The target was an EthD domain-containing protein from Pseudomonadota.

Target sequence: MVKVCGNYRWKDGARFDQVYYRTEHMRITRELLLPLGLQRLESDETQSAGEPKPGAIVASSNAYFLSLAAAQAALTLAGAKLLVDVPNFTDINPEIHVCAVTRQYHVGE

Starting minibinder sequence: SALLRHVLDALSKREDGEREWIVRWPPDPDDAEAAAEVTEEEAREVADEIFEREGLFSMIFRDDDGRVVIYFVRPAN

Nothing was assayed; every structure and every effect on binding is a model's prediction.

## Round 1: M59V, Y71A, V73M

M59V, Y71A and V73M together probably made a much worse binder. In the starting design, the first incumbent, these strand positions had covered a target helix: M59 touched G79 and L83 (plus the nearby I96), Y71 touched G79 and A80 and hydrogen-bonded to the T76 backbone, and V73 touched L83 and V84. The variant could not be placed reliably. Shrinking positions 59 and 71 may have hollowed out the interface, but no swap was isolated.

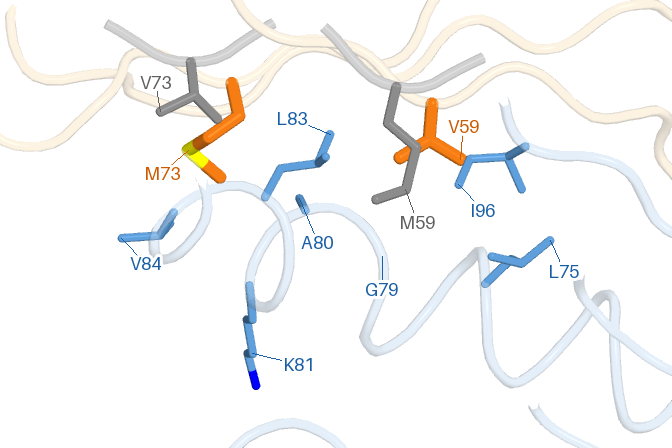
M59V and V73M near target G79, L83, V84 and I96, with old side chains gray, new ones orange and target residues blue. The close-ups each come from a single predicted structure, whose polar contacts are dashed; the discussion ignores those that don't recur across predictions.

## Round 2: E20D, R24F, M59A

After E20D, R24F and M59A, predicted binding was reduced, and the pose was uncertain. On the first strand, E20 had only grazed target A80 and V84, and R24 had no consistent partner. Suspicion therefore fell on M59A, since alanine lacks methionine's nonpolar reach.

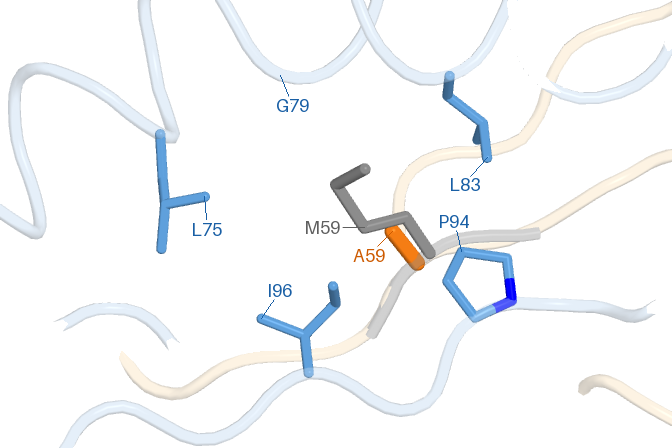
M59A near target G79, L83 and I96.

## Round 3: F51R, L56P, D63E

With F51R, L56P and D63E, the binder was expected to bind far less avidly than the incumbent. Helix residue F51 and loop residue L56 had brushed target N93, and strand residue D63 had brushed Q72. No trustworthy pose emerged, and such faint contacts did not explain the drop.

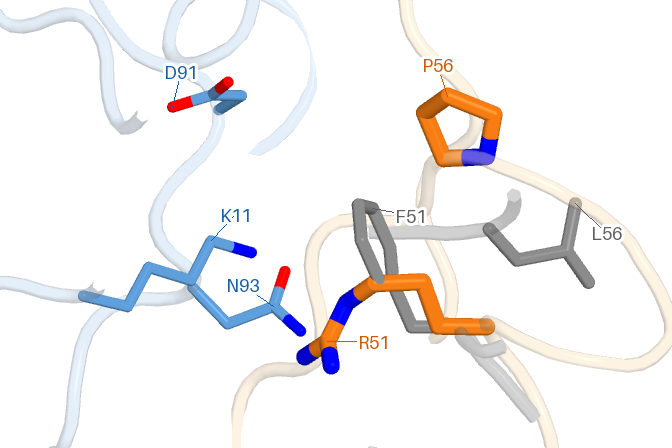
F51R and L56P, laid onto the earlier design's pose, near target K11, D91 and N93.

## Round 4: I60V, Y71W

For I60V with Y71W, the prediction was enhanced binding, and this became the incumbent. Position 60 skimmed target I96 before and after. W71 gave up tyrosine's hydrogen bond and G79 contact but lay against target T76 and A80, whose small side chains plausibly left room for a broad ring. Binder F51, F57 and S58 gained contacts with target N93, while E40 lost its bond to target H97. Neither swap could claim sole credit.

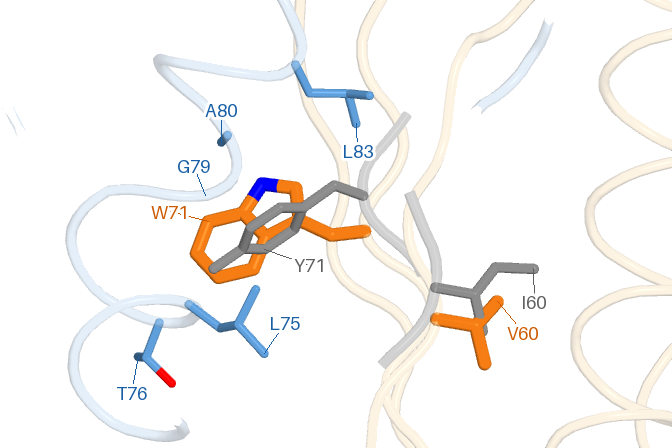
Y71W and I60V, with target L75, T76, G79, A80 and L83.

## Round 5: V60W, F61Y

V60W and F61Y left a weaker predicted binder. On the second strand, W60 formed a backbone hydrogen bond with target I96, and Y61 added I96 to phenylalanine's contact with L75. However, the recent gains at target N93 vanished. Binder R44 formed a salt bridge with target E95, but like charges also met: R44 with target R9, and binder E40 with E95.

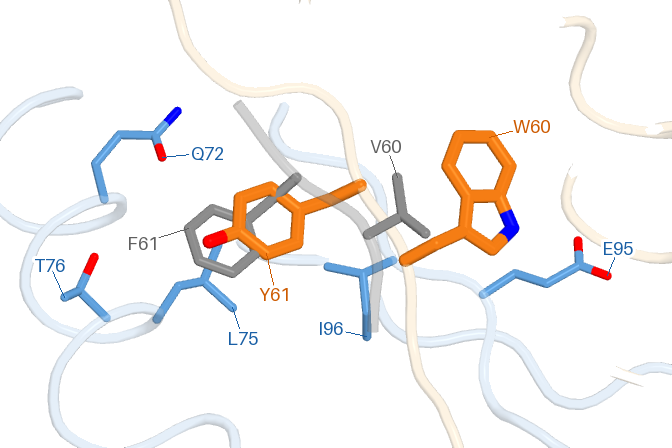
F61Y and V60W near target L75, E95 and I96.

## Round 6: S58Y, V73F

When S58Y and V73F were introduced, modelled binding declined. Y58 kept the backbone hydrogen bond to target N93 but replaced serine's side-chain bond with packing. F73 still met target L83 and V84 but lost A80. Either larger residue may have fitted less well.

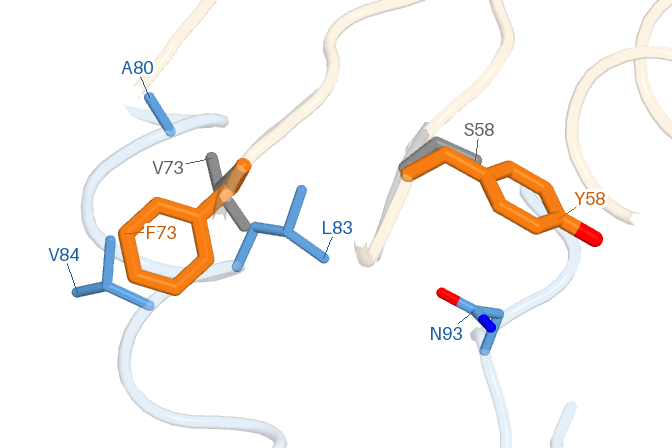
V73F and S58Y near target A80, L83, V84 and N93.

## Round 7: V60W

V60W alone probably made a better binder, and it was carried forward. Tryptophan, like valine, only skimmed target I96, so the benefit seemed indirect. Binder E20 now rested on target A80, E40 regained H97, and the D63 backbone bonded to Q72, although some packing on N93 and T76 was lost. This result implicated F61Y, alone or in combination, in round 5.

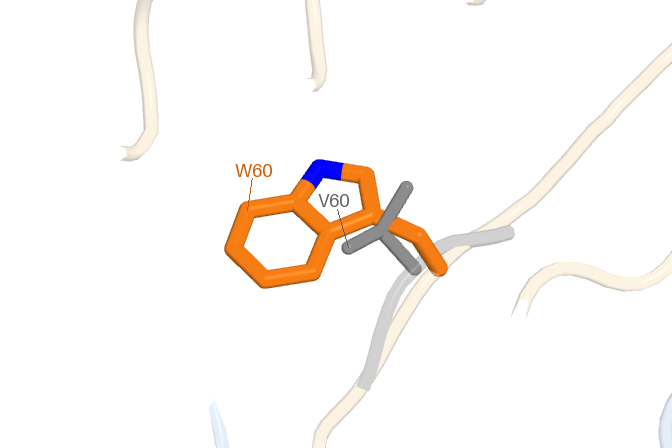
V60W, with no target residue close enough to draw.

## Round 8: D63E

After D63E, predicted binding was sharply reduced. The backbone of D63 had bonded to target Q72, whereas E63 had no lasting contact. Binder R62 also lost its bond to Q72, and W71 lost one that the incumbent made to the target's L75 backbone. A new salt bridge from binder D48 to target K11 did not compensate. With charge unchanged, the extra methylene apparently unsettled this edge of the interface, and may have contributed in round 3.

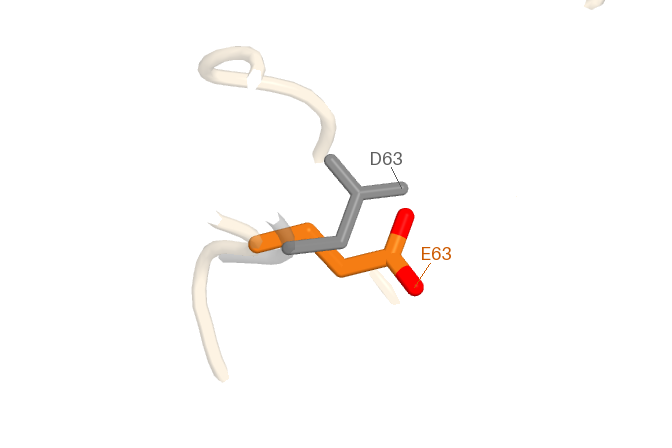
D63E, with the old binder laid onto the new pose and no target residue close enough to draw.

## Round 9: L56A, D64E, F72N

The binder with L56A, D64E and F72N was expected to bind far less avidly. Positions 56 and 72 lost faint contacts with target N93 and L83, respectively. Loop residue 64, formerly grazing target Q72, now touched A73, and binder V73 slipped off target A80. A polar asparagine replacing an aromatic strand residue may also have weakened the binder's own fold.

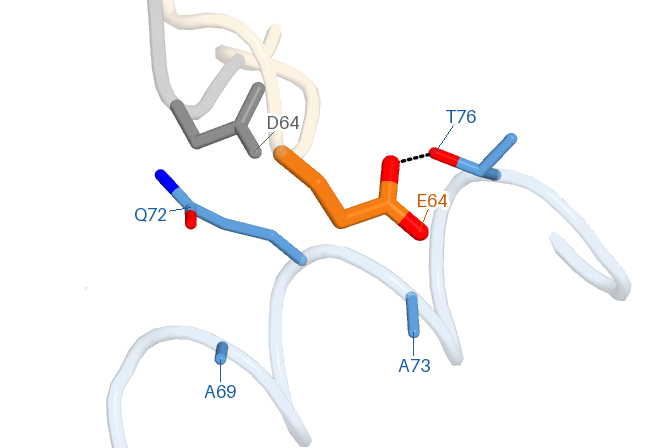
D64E near target A69, Q72, A73 and T76.

## Round 10: F61W, F72M

For F61W with F72M, the prediction was greatly reduced binding. Position 72 still just grazed target L83. F61 had rested on target L75 and T76; W61 traded T76 for I96, V98 and a hydrogen bond to Q72. Yet the bonds from binder D63 to Q72 and from W71 to L75 disappeared, suggesting that the larger ring displaced its neighbours.

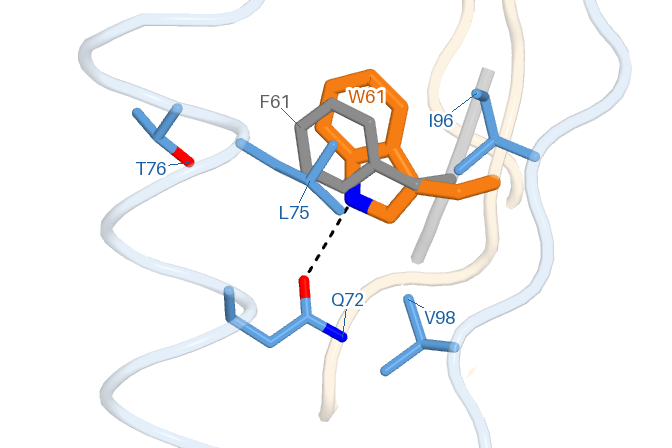
F61W among target Q72, L75, T76, I96 and V98.

## Round 11: R44K, F57Y, W60V

R44K, F57Y and W60V left a stronger predicted binder, which became the incumbent. On the third helix, K44 packed against target E95, giving up arginine's salt bridge but escaping its proximity to the positive R9. Y57 kept target V86, P87 and D91, lost L83, and hydrogen-bonded to the T90 backbone, as tyrosine's hydroxyl permits. Position 60 remained marginal, and tryptophan there was evidently dispensable. Both other swaps were plausible contributors.

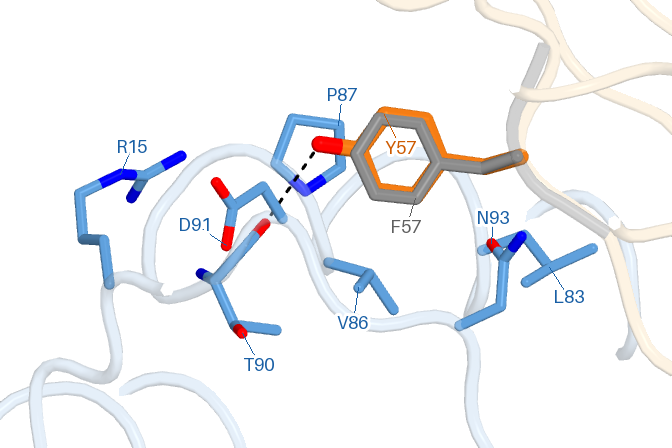
F57Y near target L83, V86, P87, T90 and D91.

## Round 12: V73F

When V73F was introduced alone, modelled binding declined steeply. As in round 6, position 73 kept target L83 and V84 but lost A80. Binder E20 also left A80, and the bonds from R62 to target Q72 and from W71 to target L75 broke. Phenylalanine probably propped the sheet away from a helix that compact valine had fitted closely.

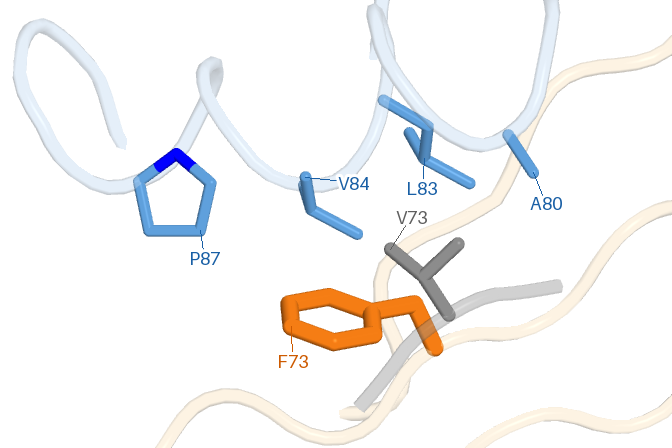
V73F near target A80, L83, V84 and P87.

## Round 13: F61Q, R62E

F61Q and R62E probably made a much worse binder. Position 61 still touched target L75, and position 62 kept its backbone bond to Q72, but binder D63 and W71 lost their bonds to Q72 and L75, respectively. Polar glutamine may have suited the leucine poorly, though the charge reversal could equally have been responsible.

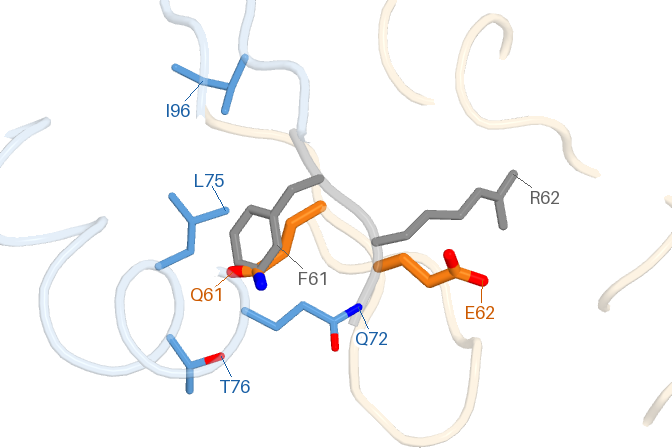
F61Q and R62E near target Q72, L75, T76 and I96.

## Round 14: A34L, D64P

After A34L and D64P, predicted binding was improved, and both swaps were kept. Position 34, on the second helix, had no steady target contact in either form. P64 settled against target Q72, which aspartate had only grazed, and may have stiffened the loop. Binder K44 gained a bond to the target's P94 backbone, and F51 and S58 re-engaged N93. An indirect contribution from L34 remained possible.

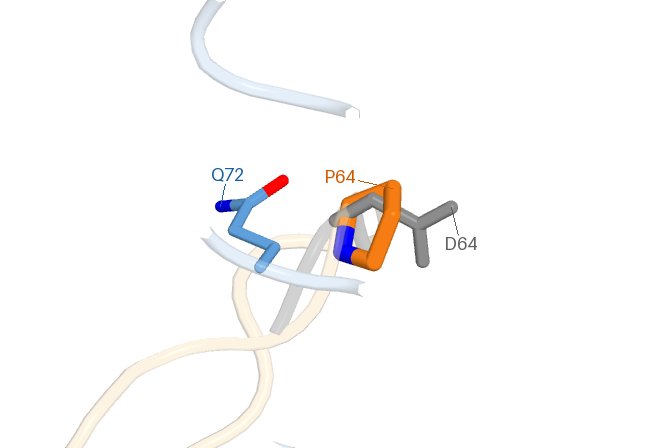
D64P beside target Q72.

## Round 15: F51A

With F51A, the binder was expected to bind less avidly than the incumbent. The ring had lain against target N93, which alanine scarcely reached, and binder K44 lost its bond to target P94. Extra packing by Y57 did not make up the difference, suggesting that bulk at position 51 helped support the target's loop.

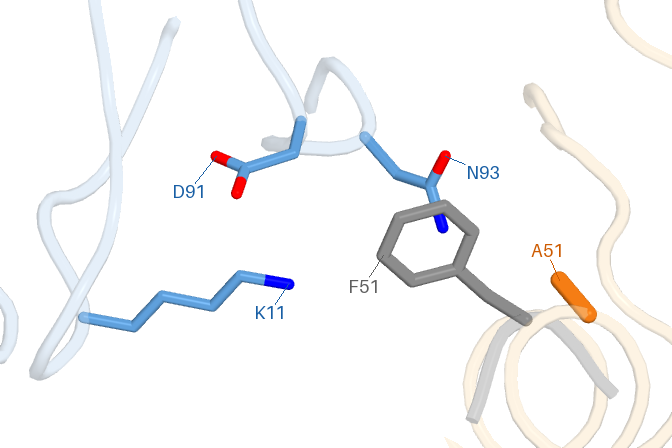
F51A near target K11, D91 and N93.

## Round 16: E20M

For E20M, the prediction was essentially no change in binding, and the incumbent stood. Both side chains rested on target A80, so this contact seemed to need no charge.

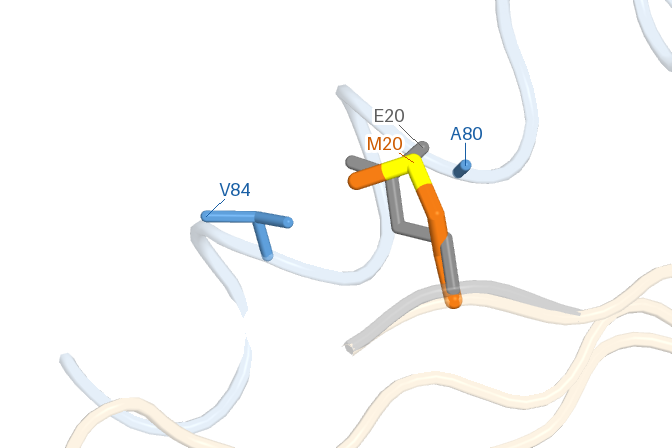
E20M near target A80 and V84.

## What the predictions favor

The best design was that of round 14, carrying A34L, R44K, F57Y, I60V, D64P and Y71W. Its interface was confidently modelled, and its predicted binding far exceeded that of the start.

Final sequence: SALLRHVLDALSKREDGEREWIVRWPPDPDDAELAAEVTEEEAKEVADEIFEREGLYSMVFRDPDGRVVIWFVRPAN

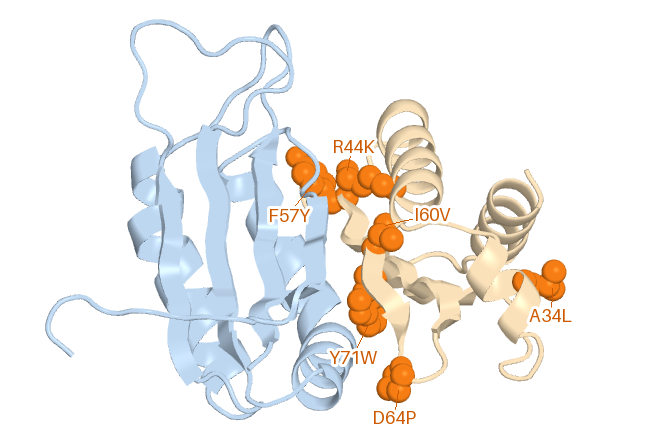
The final complex, with the target pale blue, the binder pale orange and side chains differing from the start as orange spheres.

The predictions favored a close, largely nonpolar fit against the target helix from L75 to V84: binder M59 for reach, F61 on L75 and T76, a broad W71 over G79 and A80, and a compact V73. At one edge, they favored backbone bonds from binder R62 and D63 to target Q72, with P64 alongside. At the other, binder Y57 and P75 covered target P87, S58 and D48 bonded to N93, F51 packed against it, and K44 met P94 and E95. Binder positions 20 and 60 tolerated some variation.

The clearest swaps to avoid were V73F, D63E and F51A, each unfavorable alone. Shrinking M59 or replacing F61 was also disfavored, though only in combinations. New contacts were a poor bargain whenever they cost the binder's W71 its hydrogen bond to the target's L75 backbone.